A binder to this site on a helix-turn-helix protein from Pseudomonadota faces a mixed chemical problem. Greasy side chains sit beside charged ones, and short stretches of helix give way to loops with exposed backbone. Covering the oily parts is rewarding, but any polar group buried along the way needs a partner to replace the water it loses.

The target sequence was: MLTGAQIRMARGYLNWSVARLEEASGVSATTIKRMEKSEGIPKTMSDKLVDIRRVFEGAGLEFTPENGHAAGVRPRLKPEASSE

The starting design was a 118-residue nanobody: QVQLVESGGGLVQAGGSLRLSCAASRSIASINLLGWYRQAPGKQRELVADINKKGDTNYADSVKGRFTIARDNAKNTAYLQMNSLKPEDTAVYYCNALSRSYSNGALWGQGTQVTVSS

Structure prediction before any mutation:
Amino acid sequence: MLTGAQIRMARGYLNWSVARLEEASGVSATTIKRMEKSEGIPKTMSDKLVDIRRVFEGAGLEFTPENGHAAGVRPRLKPEASSE
Amino acid sequence: QVQLVESGGGLVQAGGSLRLSCAASRSIASINLLGWYRQAPGKQRELVADINKKGDTNYADSVKGRFTIARDNAKNTAYLQMNSLKPEDTAVYYCNALSRSYSNGALWGQGTQVTVSS
Repeated sequence: MLTGAQIRMARGYLNWSVARLEEASGVSATTIKRMEKSEGIPKTMSDKLVDIRRVFEGAGLEFTPENGHAAGVRPRLKPEASSE
Repeated sequence: QVQLVESGGGLVQAGGSLRLSCAASRSIASINLLGWYRQAPGKQRELVADINKKGDTNYADSVKGRFTIARDNAKNTAYLQMNSLKPEDTAVYYCNALSRSYSNGALWGQGTQVTVSS
């Protein structure tokens, strides 16, 4: 599950405002701000969290789990080659 | 299948200009965010610029004032005008399209090489 810190870090990597993330994801700016302030994201937001994660992954970012160190975000090493 | 094809790369002297094009095989009118990314050898891929459906732009700090992104929905093409090029701009440039209707969230082009000599 993405954390508010991971969302903030991902926006920083892309130099995106909350409004830009809203545009890309379809998740309202109010909801995004609430997610970013939360340490834990309520389960009732899980559909919107999936949308946020997809947008960032589509923009070439990879989220790292909390596994011996803090959860984070980094650019993907290879461009994604998939098409629909 | 929607495809993105980059063109316009090449070798240019520092201070020079290039215009990159990203041609889409289908309409781009519904694409939420069109963008350019770049990756230099041994470096992480980074955002260069993106543009939304309304034409609102966003730029990396390293290119502000030098690069301009545009989209032309009638031609299904995004453009990156690169002025005042520096050797640090040398990279493979990739076009990216983000749409909520794509199952993987995004489409990427294969890239075009830009080389800036000093």

Residues are numbered sequentially along each chain, without an antibody numbering scheme. All structures and binding effects here are computed, not measured, and may be mistaken. Each candidate was made from the best design so far and compared with it.

The first candidate, L98R in CDR3, was predicted to be very unfavorable for binding. The leucine had rested against the target's W16, G58 and A59, and with arginine the binder could not be placed reliably. A long, charged side chain probably suited that nonpolar patch poorly.

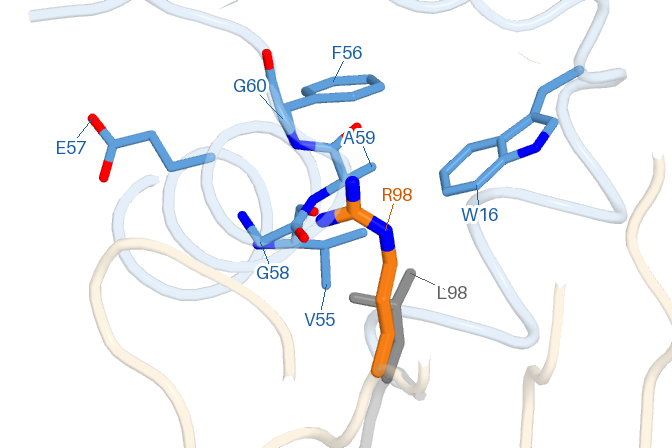
L98R overlaid on the earlier pose near target W16, G58 and A59, with the old side chain gray, the new one orange and target residues blue. Only one of the repeated predictions is pictured each time, with dashes for its possible hydrogen bonds; a bond that most other predictions lack is treated as absent in the text.

With R100N included, the binder was expected to underperform the starting design. This CDR3 arginine had hydrogen bonded to the backbone of the target's E23 and lain along S25 and G26. Asparagine may have been too short to do the same, though its modelled pose was too uncertain to tell.

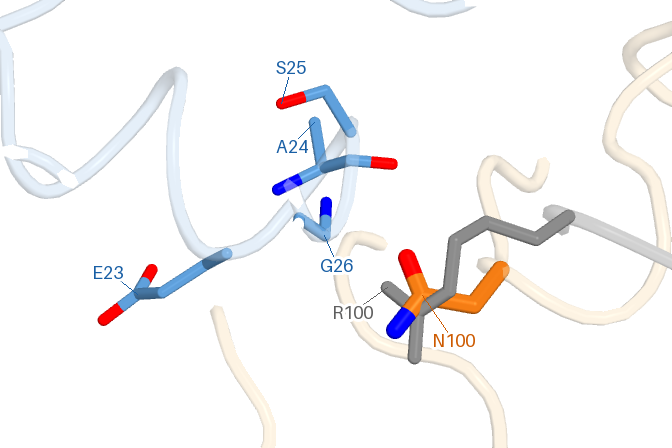
R100N beside target E23, A24, S25 and G26.

In the D56G variant, the predicted interaction was preserved. This CDR2 position bonded to the target's R20 through its own backbone, which glycine could do equally well, and the binder's N32 gained a bond to the backbone of target E23. The aspartate side chain seemed dispensable, but the edit was not kept.

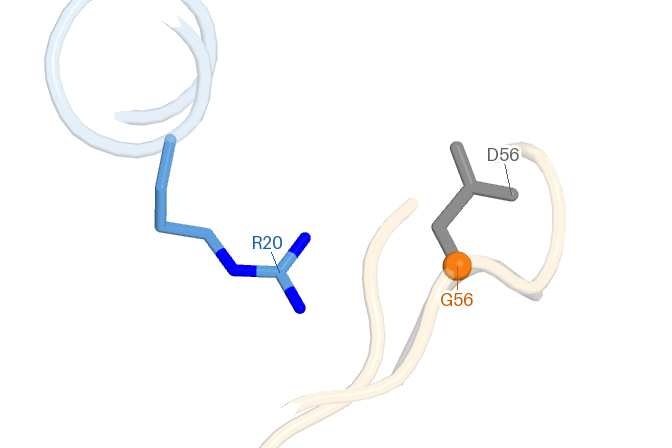
D56G next to target R20.

D56Q/N58L was computed to be highly unfavorable and gave no trustworthy pose. The binder's N58, also in CDR2, had hydrogen bonded to the backbone of target L14 and N15, which a leucine side chain cannot do. That made N58L the likelier culprit, although the two edits were not separated.

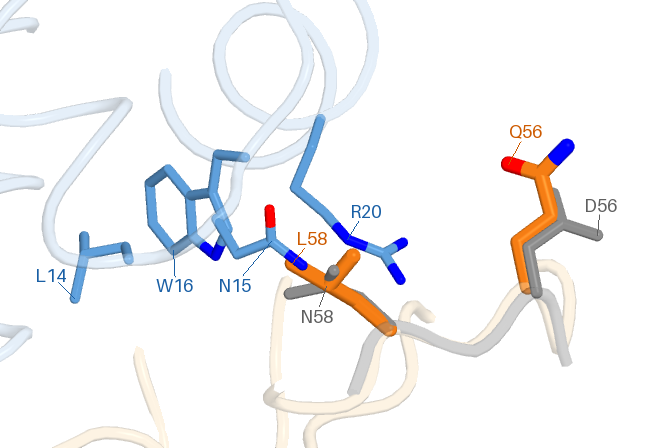
D56Q/N58L overlaid on the earlier pose near target L14, N15, W16 and R20.

Carrying S103R in CDR3, the binder was predicted to outbind the starting design. Serine and arginine alike only grazed the target's R54 and E84, so the contacts did not explain the gain. Longer-range attraction to the acidic end of the target chain was one possibility. This became the best design so far.

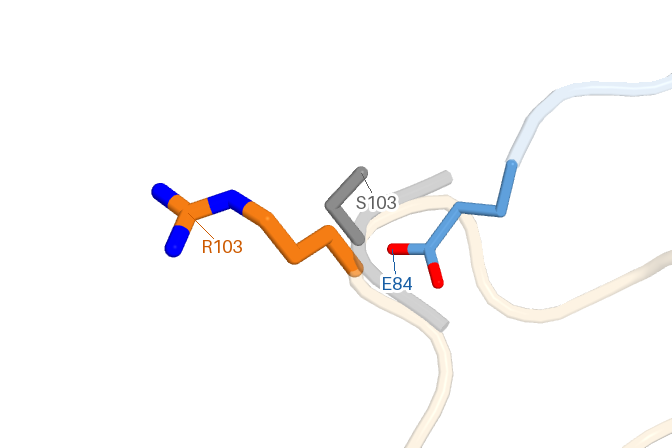
S103R near target E84.

In the Y102L/N104S variant, the modelled interaction was strengthened, and both CDR3 edits were kept. The tyrosine had made no lasting contact, and the asparagine had only brushed target R54. Now L102 leaned on the target's E84, while S104 hydrogen bonded to it through both side chain and backbone. The binder's R103 backbone and L107 also engaged E84. The loop seemed to have gathered around this glutamate, though neither edit could be credited alone.

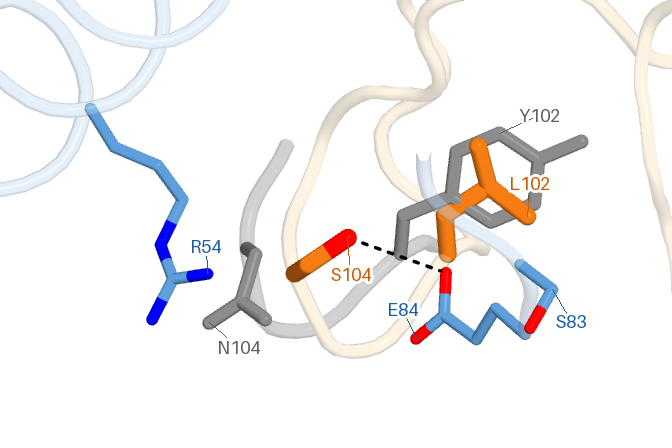
Y102L/N104S with target R54, S83 and E84.

N32R/L107F was strongly unfavorable for predicted binding. In CDR1, arginine stayed at the fringe of the interface near target E23, much as asparagine had. In CDR3, leucine had nestled against target S82, S83 and E84, whereas phenylalanine found no stable contact. The binder's R100 also lost its bond to the E23 backbone. The ring may have fitted poorly, but either edit could have contributed.

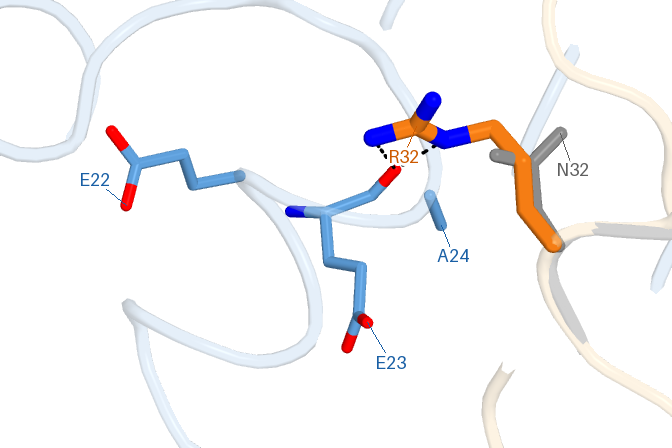
N32R beside target E22, E23 and A24.

With S104G, the binder was expected to fall behind the best design so far. Serine's hydrogen bonds to target E84 vanished, leaving glycine only faintly in touch with R54, and the neighboring binder R103 lost its hold on E84 too. The serine probably both supplied a useful hydroxyl and steadied the loop.

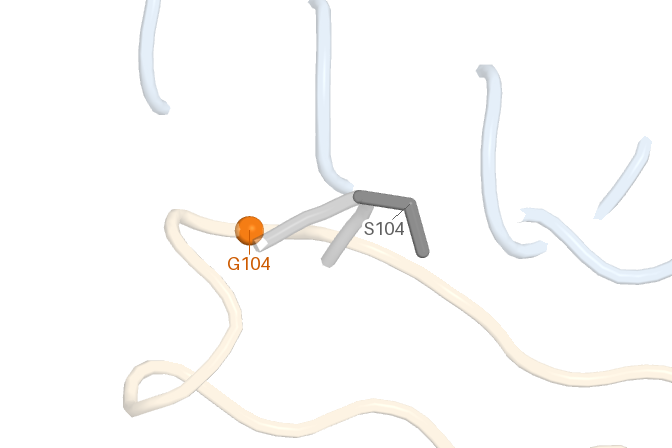
S104G with the old binder overlaid on the new pose, and no target residue close enough to be drawn.

In the G105V variant, the computed interaction was weakened. The CDR3 glycine had skimmed target R54 and E84. Valine pressed against R54, but the backbone bond from binder R103 to target E84 disappeared. A branched side chain may have bent the loop out of shape, costing more than the new contact returned.

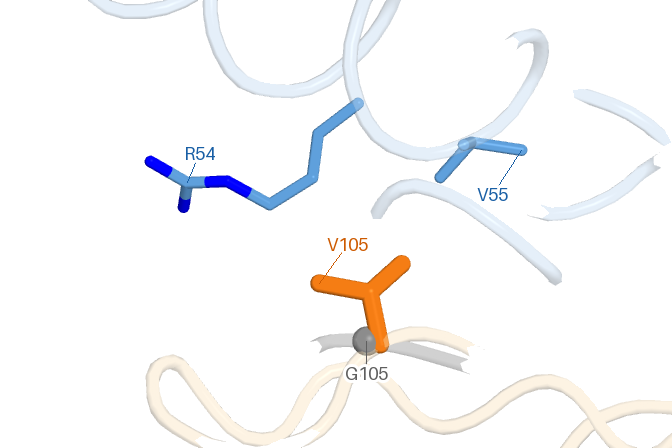
G105V beside target R54 and V55.

A106G, one step along the loop, was predicted to be favorable and was carried forward. Alanine had sat against target G58, while glycine only brushed G58 and S82. Elsewhere, binder R45 moved away from the like-charged target R76, but binder D56 approached the like-charged target E23. These contacts offered no clear explanation, though extra backbone freedom may have helped CDR3 settle.

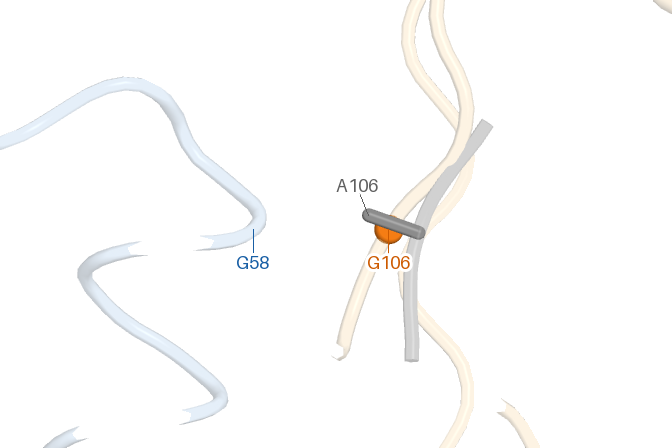
A106G next to target G58.

With L33I in CDR1, the binder was expected to outbind the best design so far, and it took that place. Leucine had touched target W16 and R20, whereas isoleucine lay against R20 and A24. The binder's N58 also fitted more closely against target N15. Branching nearer the backbone may have matched this helix face better while keeping the position hydrophobic.

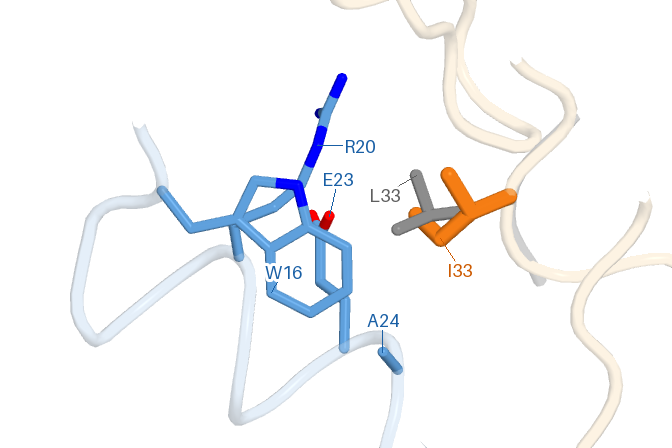
L33I among target W16, R20, E23 and A24.

In the N58D variant, the predicted interaction was weakened. Asparagine had hydrogen bonded to target N15 and the L14 backbone. Aspartate traded these for a salt bridge with target R20, and the binder's Y59 lost its backbone bond to N15. An amide can donate hydrogen bonds and a carboxylate cannot, which probably mattered more than the new charge pair.

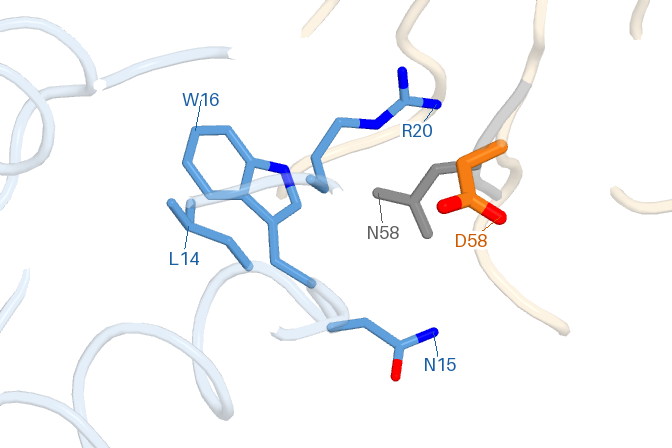
N58D with target L14, N15, W16 and R20.

D50L/R103Q was computed to be severely unfavorable, with no dependable pose. The binder's D50, in CDR2, had accepted a hydrogen bond from target W16 and formed a salt bridge with R20, and leucine could do neither. Binder R103 had held target E84 through its backbone, but its charge was lost too, so the blame could not be assigned.

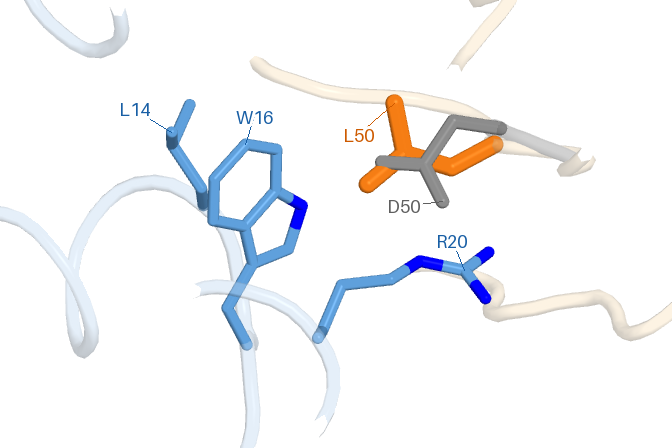
D50L overlaid on the earlier pose near target L14, W16 and R20.

With D50Q/G105A, the binder was expected to underperform the best design so far by a wide margin. Glutamine kept the hydrogen bond to target W16 but lost the salt bridge to R20, and binder D56 let go of R20 as well. Alanine at 105 made only glancing contacts, while binder R103 came close to the like-charged target R54. Polarity alone seemed insufficient at 50, though the alanine may have shared the cost.

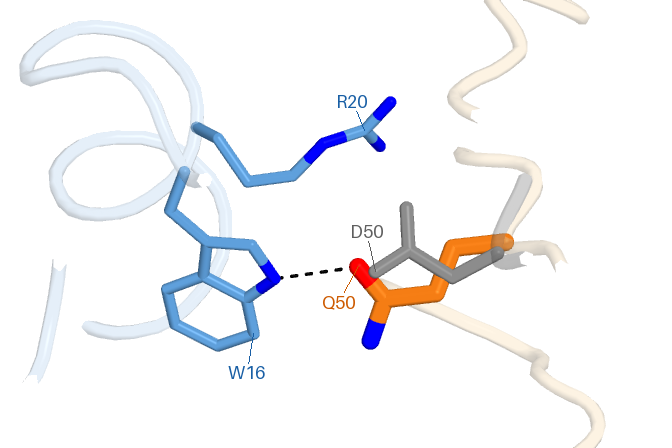
D50Q beside target W16 and R20.

In the N32H/N52Y variant, the modelled interaction was weakened. Histidine remained peripheral, like the asparagine before it. In CDR2, tyrosine lay against target R20 and E23 but gave up the hydrogen bond that N52 had made to E23. Backbone bonds from binder D50 and Y59 to the target also went. The ring may have crowded this polar network, although it was never tested alone.

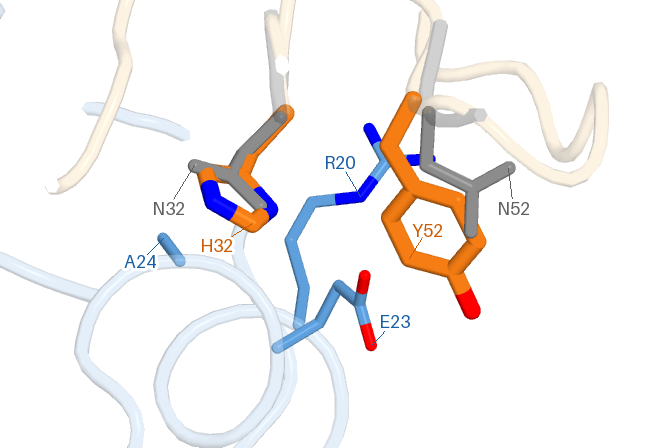
N32H/N52Y near target R20, E23 and A24.

N96L/S101R, both in CDR3, was predicted to be unfavorable. Leucine touched target A59 but could not replace asparagine's hydrogen bond to the G58 backbone, and binder R45 lost its bond to the backbone of target G60. Serine at 101 had hardly reached target E84, and arginine found no regular partner. Leaving target backbone unpaired was a plausible cause, but the edits' effects could not be separated.

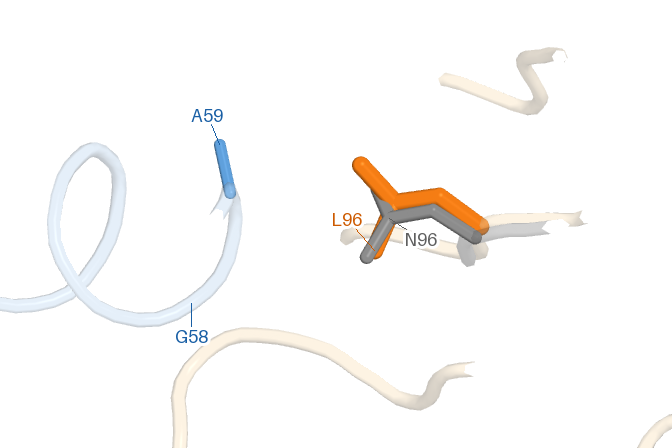
N96L beside target G58 and A59.

With L98I, the binder was expected to track the best design so far closely. Isoleucine still covered target G58 and A59 but lost W16, which binder I33 picked up. Taken with the arginine result, this suggested that hydrophobic character mattered more here than exact shape. Leucine was retained.

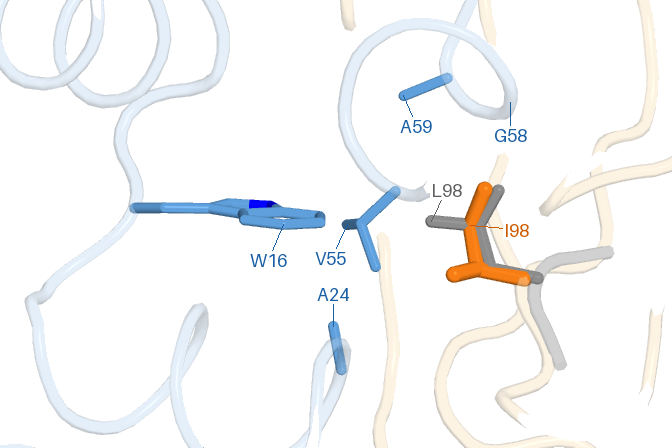
L98I among target W16, A24, V55, G58 and A59.

In the I51T variant, the computed interaction was preserved. Both side chains at this CDR2 position had only marginal contact with target R20, which probably explained why the added polarity mattered little. The edit was not adopted.

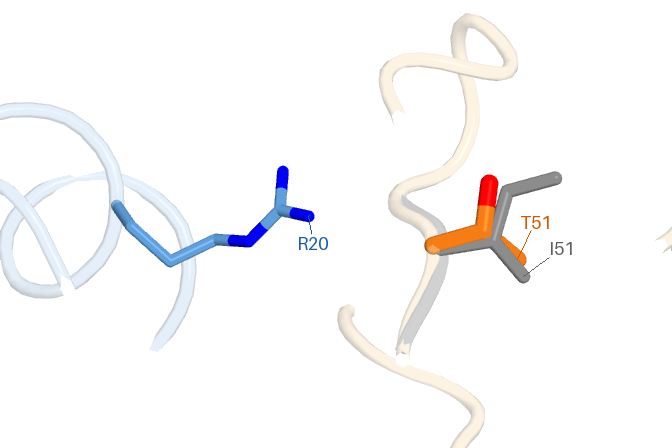
I51T near target R20.

D50Y was predicted to be very unfavorable for binding, and no reliable pose emerged. Here the aspartate that had bridged target W16 and R20 was replaced with no other change. Tyrosine removed the charge and added bulk, and the outcome agreed with the leucine and glutamine candidates in pointing to a need for a compact acid.

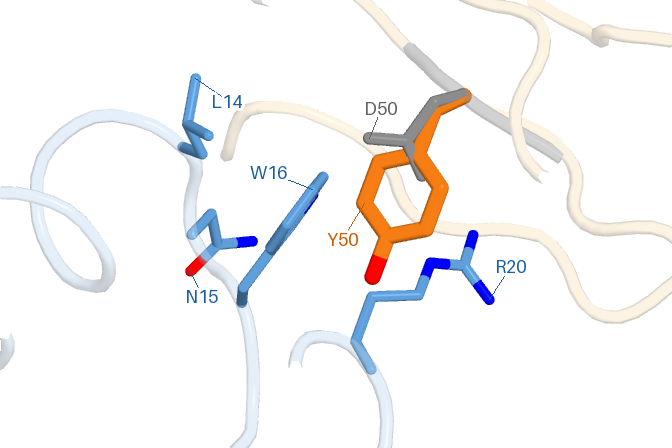
D50Y overlaid on the earlier pose near target L14, N15, W16 and R20.

The best design overall combined L33I/Y102L/S103R/N104S/A106G. Its interface was modelled with confidence, and it was predicted to bind far better than the starting design.

Its sequence was: QVQLVESGGGLVQAGGSLRLSCAASRSIASINILGWYRQAPGKQRELVADINKKGDTNYADSVKGRFTIARDNAKNTAYLQMNSLKPEDTAVYYCNALSRSLRSGGLWGQGTQVTVSS

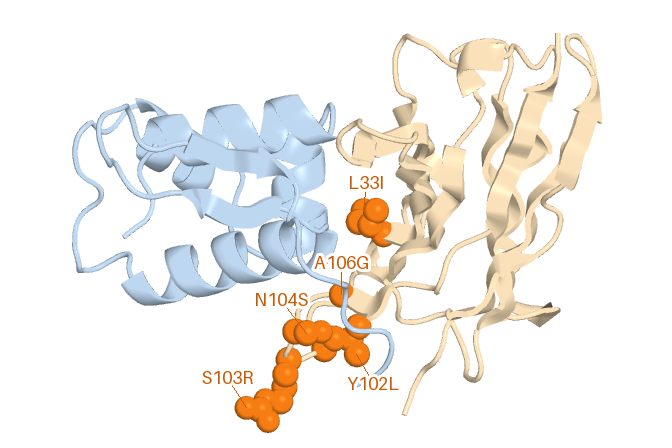
The final complex, with the target pale blue, the binder pale orange and the side chains that differ from the start shown as orange spheres.

Around the target's L14, N15, W16, R20 and E23, the predictions favored small, precisely matched polar groups: aspartate at binder position 50, asparagine at 58 and, less certainly, asparagine at 52. Beside them, they favored aliphatic side chains, with isoleucine at 33 against target R20 and A24, and leucine or isoleucine at 98 over target G58 and A59. Exposed target backbone was best met by donors, namely the binder's R100 and probably N96, supported by framework R45 and W108. Toward the target's E84, the preferred CDR3 had arginine at 103, serine at 104 and glycines at 105 and 106, flanked by leucines at 102 and 107 whose separate contributions were untested.

Binder positions 51 and 56 tolerated the threonine and glycine tried there. The changes to avoid, according to the predictions, were losing the acid at 50, putting a charge at 58 or 98, shortening R100, and either removing the hydroxyl at 104 or adding bulk at 105.